# Substitutions in a minibinder against UmuD

The target was the error-prone repair protein UmuD from Methyloglobulus sp.

Target sequence: MKAEFFQPENTNPFKLPLFESKVPCGFPSPCEPHIKKRLNAHDYLVDQEDATYFVSVCGLSLVDMGILPGDIAVVNKALAMEAKIGNVVLAVIDGEFTLKILTLGEDGFPLLQVANQDMQPIQIKEGMDFQIWGVVTGIFRRL

Starting minibinder, 63 residues: SQREENEMRFRIALQQSFALFQSFQAIRRGAKGGDKEAEAELRRMKRRLKAMAKEILAIAALN

Structure prediction before any mutation:
């Protein structure tokens, strides 16, 4: 994967209104917008700014969990050594980046799972150069 | 709760298994062909990794 990495920058820390009530996507329901608190998107998505990178998603391996090509993944590099099973990780396999779900194979080697029924997971094998570069902690998309 | 305790046990076991895998990679990278002691150690680690994975996957309700 050819990746472009960006670091977050928030020079205007405005908080924007967050509606208290959820807005239905299906059948309309009675609700009145009520602003109870405010949210800054940068603060919501970025926990460790100095260790966080924005990475463009390409490919379809995670589409069934709602991660689409063109999304921006929020990757925390400081969490690489603390990655847990079930995390979406930015992995490096033989020098190439990939976004996958970290799971465990039956042989005890990592299994990089996909969320796409038409794609196959990557079983990490003895001869592969594998490392976790960072943990994906958020996703954002501009429509 | 019991679910939280099971999730803690699961996470600890996975961290230990992943740490063993990282040790395996380190030893494999340092080993030369024909180093029978390193090869024997790598075989033992692979067996332990497989045994740990079997227990971990059996404990967890994976979807």
């Amino acid at each position: 994967m050819k990746a472009e990495f960006f670091q977050p920058e928030n020079t205007n820390p405005f908080k924007l209104p967050l509606f208290e009530s959820k807005v239905p996507c299906g059948f309309p329901s009675p609700c009145e917008p009520h602003i109870k608190k405010r949210l800054n998107a940068h603060d919501y998505l970025v926990d460790q700014e100095d260790a966080t990178y924005f990475v463009s998603v390409c490919g379809l391996s995670l589409v069934d969990m709602g991660i689409l090509p063109g999304d921006i993944a929020v990757v925390n590099k400081a969490l690489a050594m603390e990655a847990k099973i079930g995390n979406v990780v930015l992995a490096v396999i033989d020098g190439e980046f990939t976004l996958k779900i970290l799971t465990l194979g039956e042989d005890g080697f990592p299994l990089l799972q996909v969320a796409n029924q038409d794609m196959q997971p990557i079983q990490i094998k003895e001869g592969m150069d594998f490392q976790i570069w960072g943990v994906v902690t958020g996703i954002f998309r501009r429509l | 709760s019991q679910r939280e305790e099971n999730e803690m046990r699961f996470r600890i076991a996975l961290q230990q298994s992943f740490a063993l895998f990282q040790s395996f990679q380190a030893i494999r990278r340092g080993a030369k062909g024909g180093d029978k002691e390193a090869e024997a150690e790598l075989r033992r680690m692979k067996r332990r990794l497989k045994a740990m994975a079997k227990e971990i996957l059996a404990i967890a309700a994976l979807n």

Every structure and outcome described here was a computed prediction, and none was measured at the bench.

## Helix 1 and the target's Glu126 loop

The first mutant carried Phe24Met, in binder helix 1, where the phenylalanine lay against target Phe109 and Glu126. It was a poorer predicted binder than the starting design. Methionine still reached Phe109 but no longer Glu126, and binder Ala53 lost its contact with target Glu106. A flexible chain probably covered this surface less well than a flat ring.

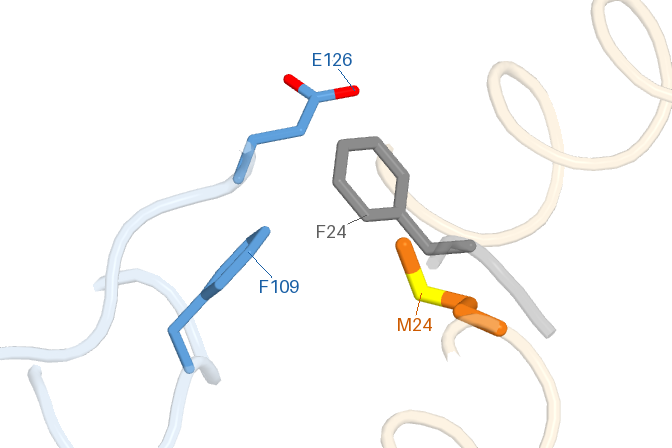
Phe24Met beside target Phe109 and Glu126, with the old side chain in gray, the new one in orange and target residues in blue. These views use one predicted model apiece and draw its polar contacts as dashes; the description keeps to bonds found in a majority of the models.

Arg28Gln, a turn further along, replaced an arginine that rested on target Glu126 and hydrogen-bonded to its backbone. Predicted binding was about the same. Glutamine only grazed Glu126, while binder Leu49 came away from target Phe109 and binder Leu57 from target Glu106. The arginine's contacts apparently contributed little, and the starting sequence remained the working design.

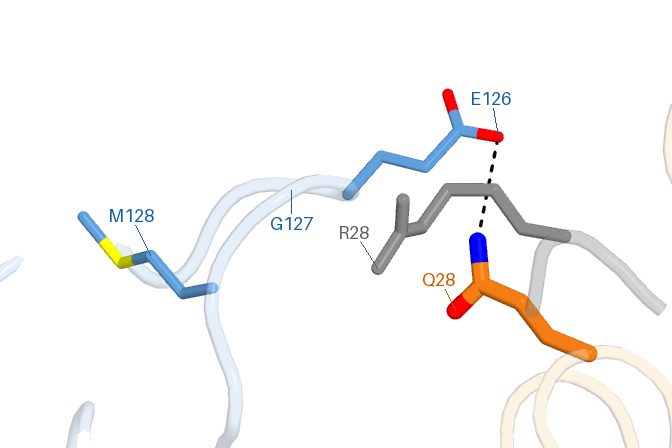
Arg28Gln with target Glu126, Gly127 and Met128.

Arg28Lys exchanged the same arginine, on target Glu126, for another positive residue. The substitution was predicted to be harmless, though not an improvement, and was not kept. Lysine preserved both the packing and the backbone hydrogen bond. Binder Gln15 gained contacts with target Lys84 and the Ala83 backbone, while binder Ala53 and Leu57 left target Glu106, changes that may have offset each other.

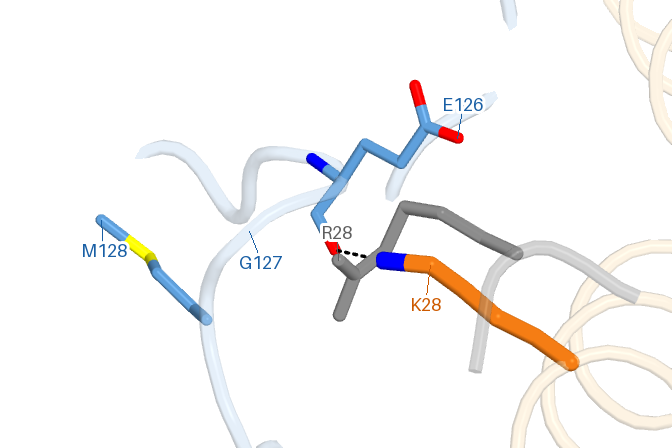
Arg28Lys with target Glu126, Gly127 and Met128.

## Around the target's Phe109

Phe21Gln put a polar amide in place of a helix 1 ring that nestled among target Phe109, Pro110 and Phe130. Predicted binding was far weaker, and the mutant could not be placed reliably on the target. The likely cause was the loss of a large nonpolar surface from a hydrophobic cluster.

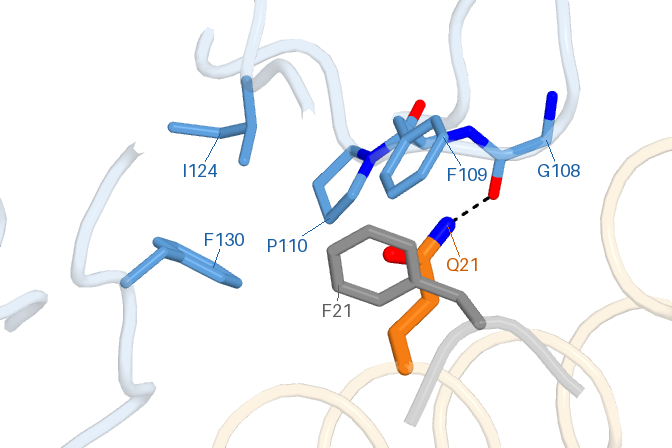
Phe21Gln among target Gly108, Phe109, Pro110, Ile124 and Phe130.

In helix 2, Lys46Tyr replaced a lysine that lay along target Phe109 and formed a salt bridge with target Glu126. This mutant underperformed badly in silico. No dependable complex emerged, so its contacts could not be read. Lysine may have suited the site by combining a slender nonpolar stem with a charged tip, which a rigid, neutral ring could not imitate.

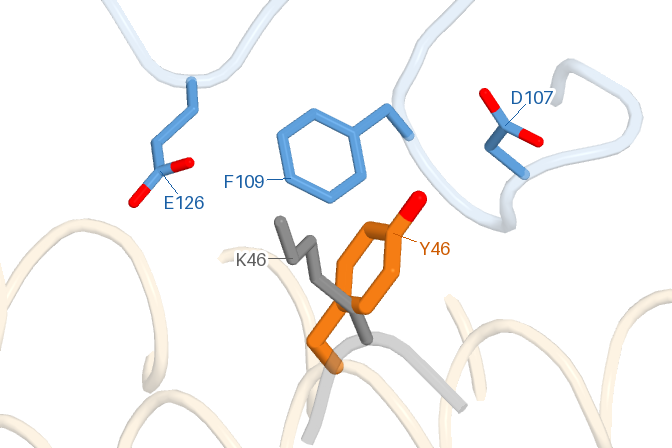
Lys46Tyr near target Asp107, Phe109 and Glu126.

Phe24Asp introduced a short acidic side chain where the binder's ring met target Phe109 and Glu126. The result was a far poorer predicted binder, with an uncertain position on the target. Aspartate presumably gave up the aromatic packing while also bringing a negative charge close to the glutamate.

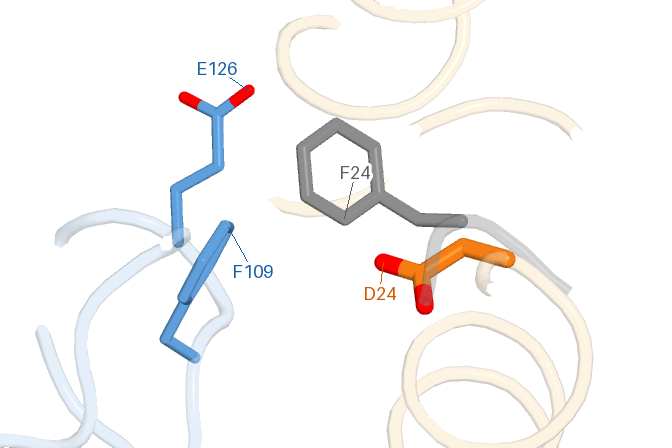
Phe24Asp laid onto the earlier design's pose, with target Phe109 and Glu126.

Phe21Thr swapped the ring against target Phe109, Pro110 and Phe130 for a small, branched side chain with a hydroxyl. In silico it underperformed the working design by a wide margin and found no settled placement. Like glutamine, threonine probably offered too little nonpolar surface, and its branching next to the backbone may also have disfavored the helix.

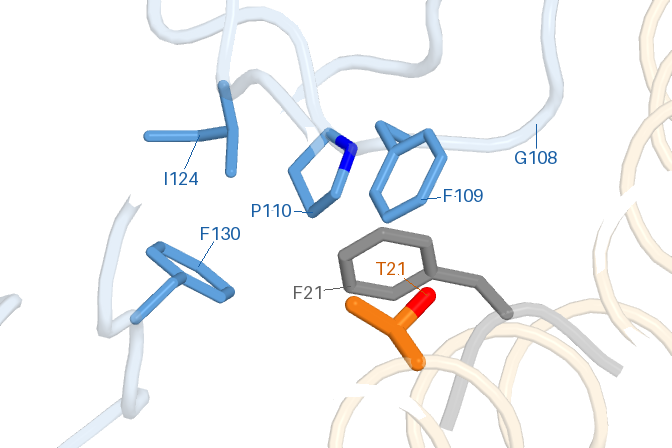
Phe21Thr among target Gly108, Phe109, Pro110, Ile124 and Phe130.

Phe24Lys placed a positive charge where the phenylalanine touched target Phe109 and Glu126. It was predicted to be very harmful, and no trustworthy binding arrangement was found. Any attraction to the glutamate seemingly failed to make up for the missing ring. Together with methionine and aspartate, this suggested that aromatic shape mattered more here than charge pairing.

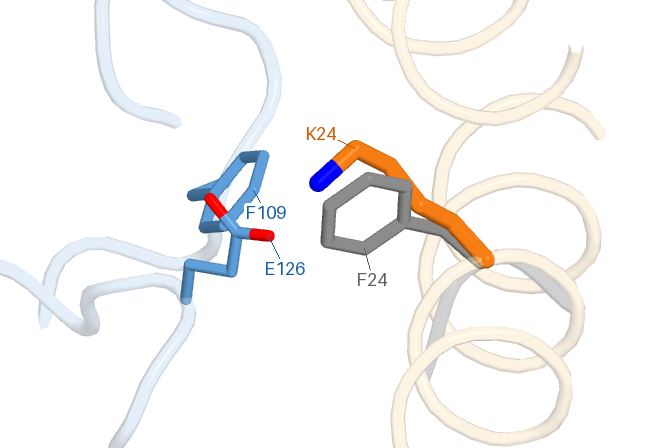
Phe24Lys superimposed on the earlier design's pose, with target Phe109 and Glu126.

## The target's Leu104 strand and Gly127 loop

Ser17Ala removed the hydroxyl from a helix 1 serine that only brushed target Leu104 and Gly108. Predicted binding was essentially unchanged, and the substitution was set aside. Alanine just skimmed Leu104. Elsewhere, binder Gln15 gained a hydrogen bond to the target's Ala83 backbone, and binder Leu57 left target Glu106. Both serine and alanine seemed too short to contribute much from this position.

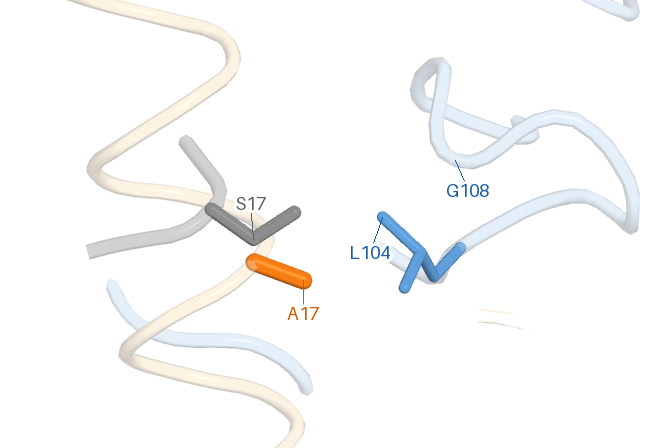
Ser17Ala near target Leu104 and Gly108.

Arg28Phe put an aromatic ring in place of the arginine that lay on target Glu126 and bonded to its backbone. The mutant was a better predicted binder and became the working design. Phenylalanine gave up the hydrogen bond but rested against both Glu126 and Gly127 of the target. Glycine leaves the backbone exposed, and a flat ring plausibly covered that stretch better than the flexible arginine, lysine or glutamine had.

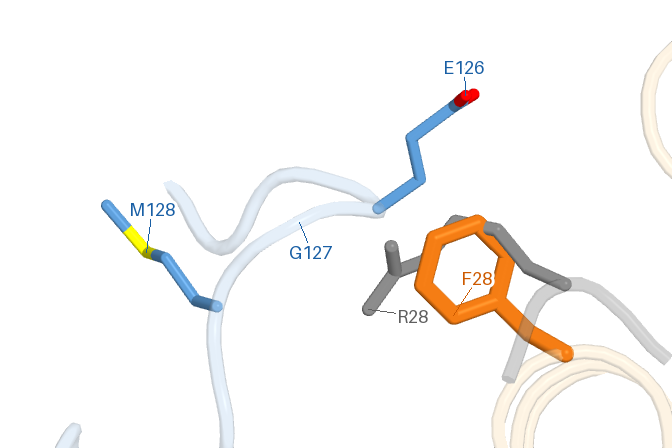
Arg28Phe with target Glu126, Gly127 and Met128.

## Along the two binder helices

On the Arg28Phe background, Ala53Ser added a hydroxyl to a helix 2 alanine that lightly touched the target from Leu104 through Gly108. Predicted binding was much weaker, and the complex was too uncertain to inspect. Those light contacts did not explain so large an effect. One possibility was that the hydroxyl entered a close-fitting spot with no hydrogen-bond partner.

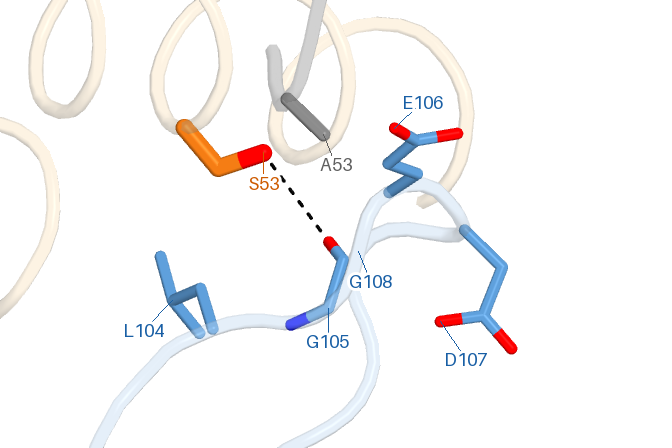
Ala53Ser beside target Leu104, Gly105, Glu106, Asp107 and Gly108.

Glu5Arg reversed a charge near the start of helix 1, where the glutamate had no consistent contact with the target. It was neutral in silico and was not carried forward. Arginine found no lasting partner either, so the position probably lay too far from the interface for its charge to matter.

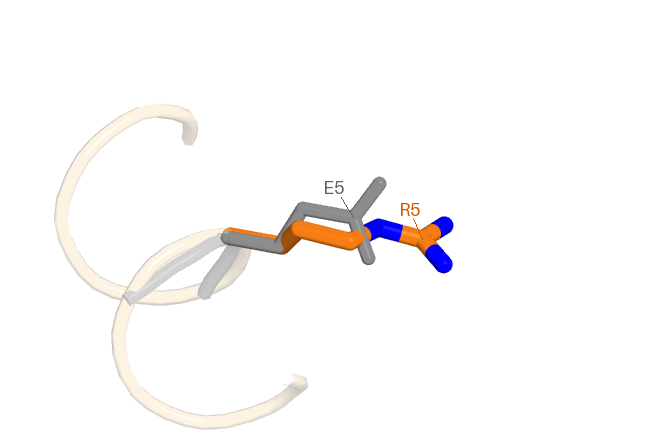
Glu5Arg with the old binder laid onto the new pose and no target residue close enough to draw.

Leu49Val shortened a helix 2 leucine that pressed against target Gly108 and Phe109. This gave a much poorer predicted binder than the working design, without a reliable orientation on the target. Being hydrophobic was apparently not enough. Valine likely lacked the reach of leucine, and it generally fits less comfortably in a helix.

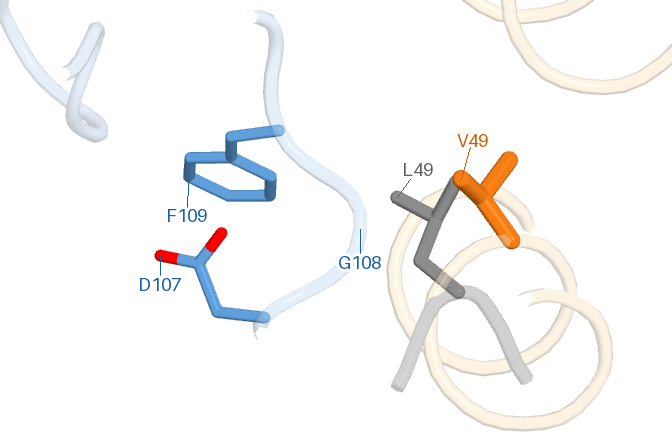
Leu49Val with target Asp107, Gly108 and Phe109.

Back in helix 1, Gln25Leu replaced a glutamine that hydrogen-bonded to the backbone of target Phe130. The substitution was predicted to be severely harmful, leaving the binding geometry unresolved. Leucine is similar in size, but its side chain cannot form hydrogen bonds, so it may have covered a polar backbone group without satisfying it.

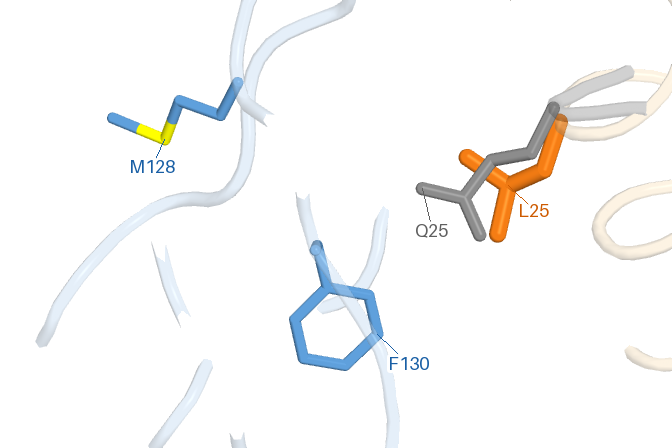
Gln25Leu laid onto the earlier design's pose, with target Met128 and Phe130.

## From the target's Pro110 to Ile85

Phe21Val put a small nonpolar residue in place of the ring, which in the working design touched target Phe109, Pro110, Ile124 and Phe130. The mutant greatly underperformed in silico and yielded no credible complex. Since valine fared as poorly as glutamine and threonine, added polarity alone could not account for the pattern. The site seemed to need the bulk and shape of phenylalanine.

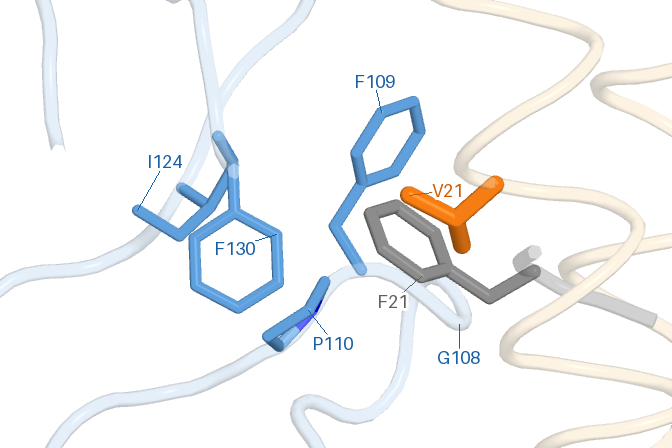
Phe21Val among target Gly108, Phe109, Pro110, Ile124 and Phe130.

Ser17Tyr introduced a large aromatic side chain where serine had only faint contact with target Leu104 and Gly108. Predicted binding was stronger, and Ser17Tyr + Arg28Phe became the working design. Tyrosine lay against target Leu104, Gly108 and Pro110 and hydrogen-bonded to the Gly108 backbone. Binder helix 2 also gained packing, with Ala53 on target Gly108, Ile56 on target Ile85 and Leu57 on target Leu104. The ring probably filled space that neither serine nor alanine could reach, although the shares of packing and hydrogen bonding were not separated.

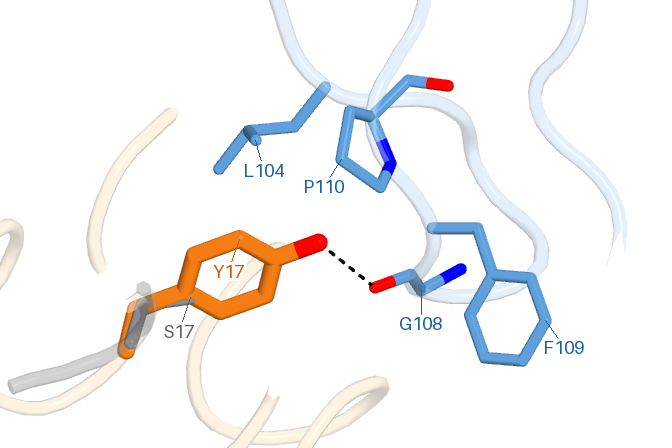
Ser17Tyr with the old binder laid onto the new pose, beside target Leu104, Gly108, Phe109 and Pro110.

Phe10Glu exchanged an early helix 1 phenylalanine, which made no persistent target contact, for an acidic residue. The mutant far outperformed the working design in silico and took its place, now as Phe10Glu + Ser17Tyr + Arg28Phe. Glutamate settled against target Lys84 and Ile85 and hydrogen-bonded to the Ile85 backbone. Further along the helix, binder Gln22 gained a hydrogen bond to the backbone of target Phe130, while binder Gln25 gained one to the backbone of target Lys125 and touched target Glu126.

A carboxylate can accept a hydrogen bond from a backbone amide, and this may have anchored one end of the helix and seated the rest more closely. The nearby lysine could also have favored a negative charge, though no salt bridge to Glu10 appeared.

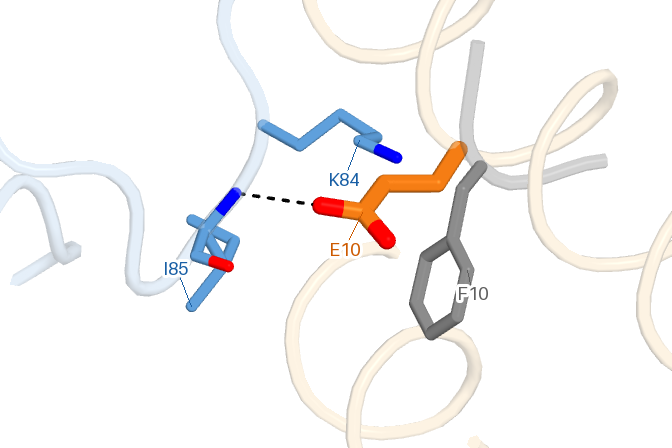
Phe10Glu beside target Lys84 and Ile85.

## The contact face and outer surface of helix 1

Phe24Tyr added a hydroxyl to the ring lying on target Phe109 and Glu126. It was predicted to be harmless but brought no gain, so phenylalanine stayed. Tyrosine kept both contacts and hydrogen-bonded to Glu126, and binder Glu7 formed a salt bridge with target Lys84. However, binder Lys46 lost its salt bridge to target Glu126, and binder Gln25 lost its packing against target Gly127. The polar gains and losses may have cancelled, while the retained ring likely explained why this was the only tolerated substitution of those tried here.

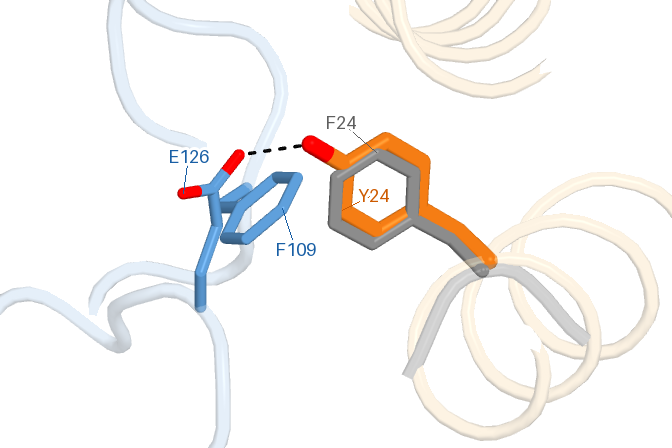
Phe24Tyr with target Phe109 and Glu126.

Met8Ala trimmed a helix 1 methionine that did not steadily engage the target. Predicted binding stayed level, and the working design was left as it was. Alanine made no regular contact either, consistent with a position outside the interface.

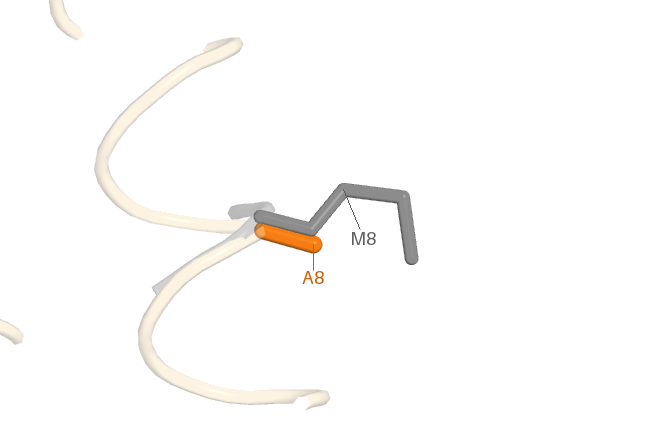
Met8Ala, with no target residue near enough to be shown.

## The whole interface

The best design overall was Phe10Glu + Ser17Tyr + Arg28Phe, a far better predicted binder than the starting sequence, with a confidently modelled interface.

Final sequence: SQREENEMRERIALQQYFALFQSFQAIFRGAKGGDKEAEAELRRMKRRLKAMAKEILAIAALN

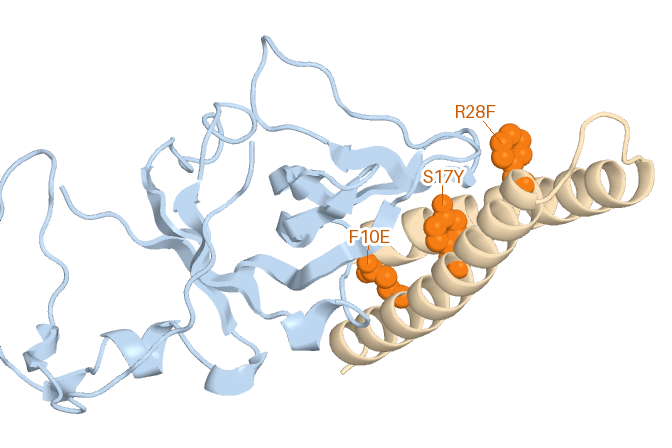
The whole final complex, with the target in pale blue, the binder in pale orange and the side chains that differ from the start as orange spheres.

Against this target, the predictions favored a row of aromatic residues along binder helix 1. Phe21 sat in the hydrophobic patch of target Phe109, Pro110, Ile124 and Phe130, flanked by Tyr17 on target Leu104 and Gly108 and by either phenylalanine or tyrosine at position 24. Phe28 extended the row over target Glu126 and Gly127. Binder Leu14 and Phe18 added nonpolar packing, though neither was varied.

Around that core, the predictions favored polar side chains able to bond to the target's backbone, notably binder Glu10 at target Ile85 and binder Gln25, which in the final design reached target Lys125, Gly127 and Met128. In helix 2 they favored keeping the long, positive Lys46 beside target Glu126, the full reach of Leu49 on target Phe109, and the small, nonpolar Ala53, each judged against a single alternative.

The predictions argued against smaller residues at binder position 21, nonaromatic and especially charged ones at 24, leucine at 25, tyrosine at 46, valine at 49 and serine at 53. The substitutions at positions 5 and 8, away from the target, offered no predicted benefit.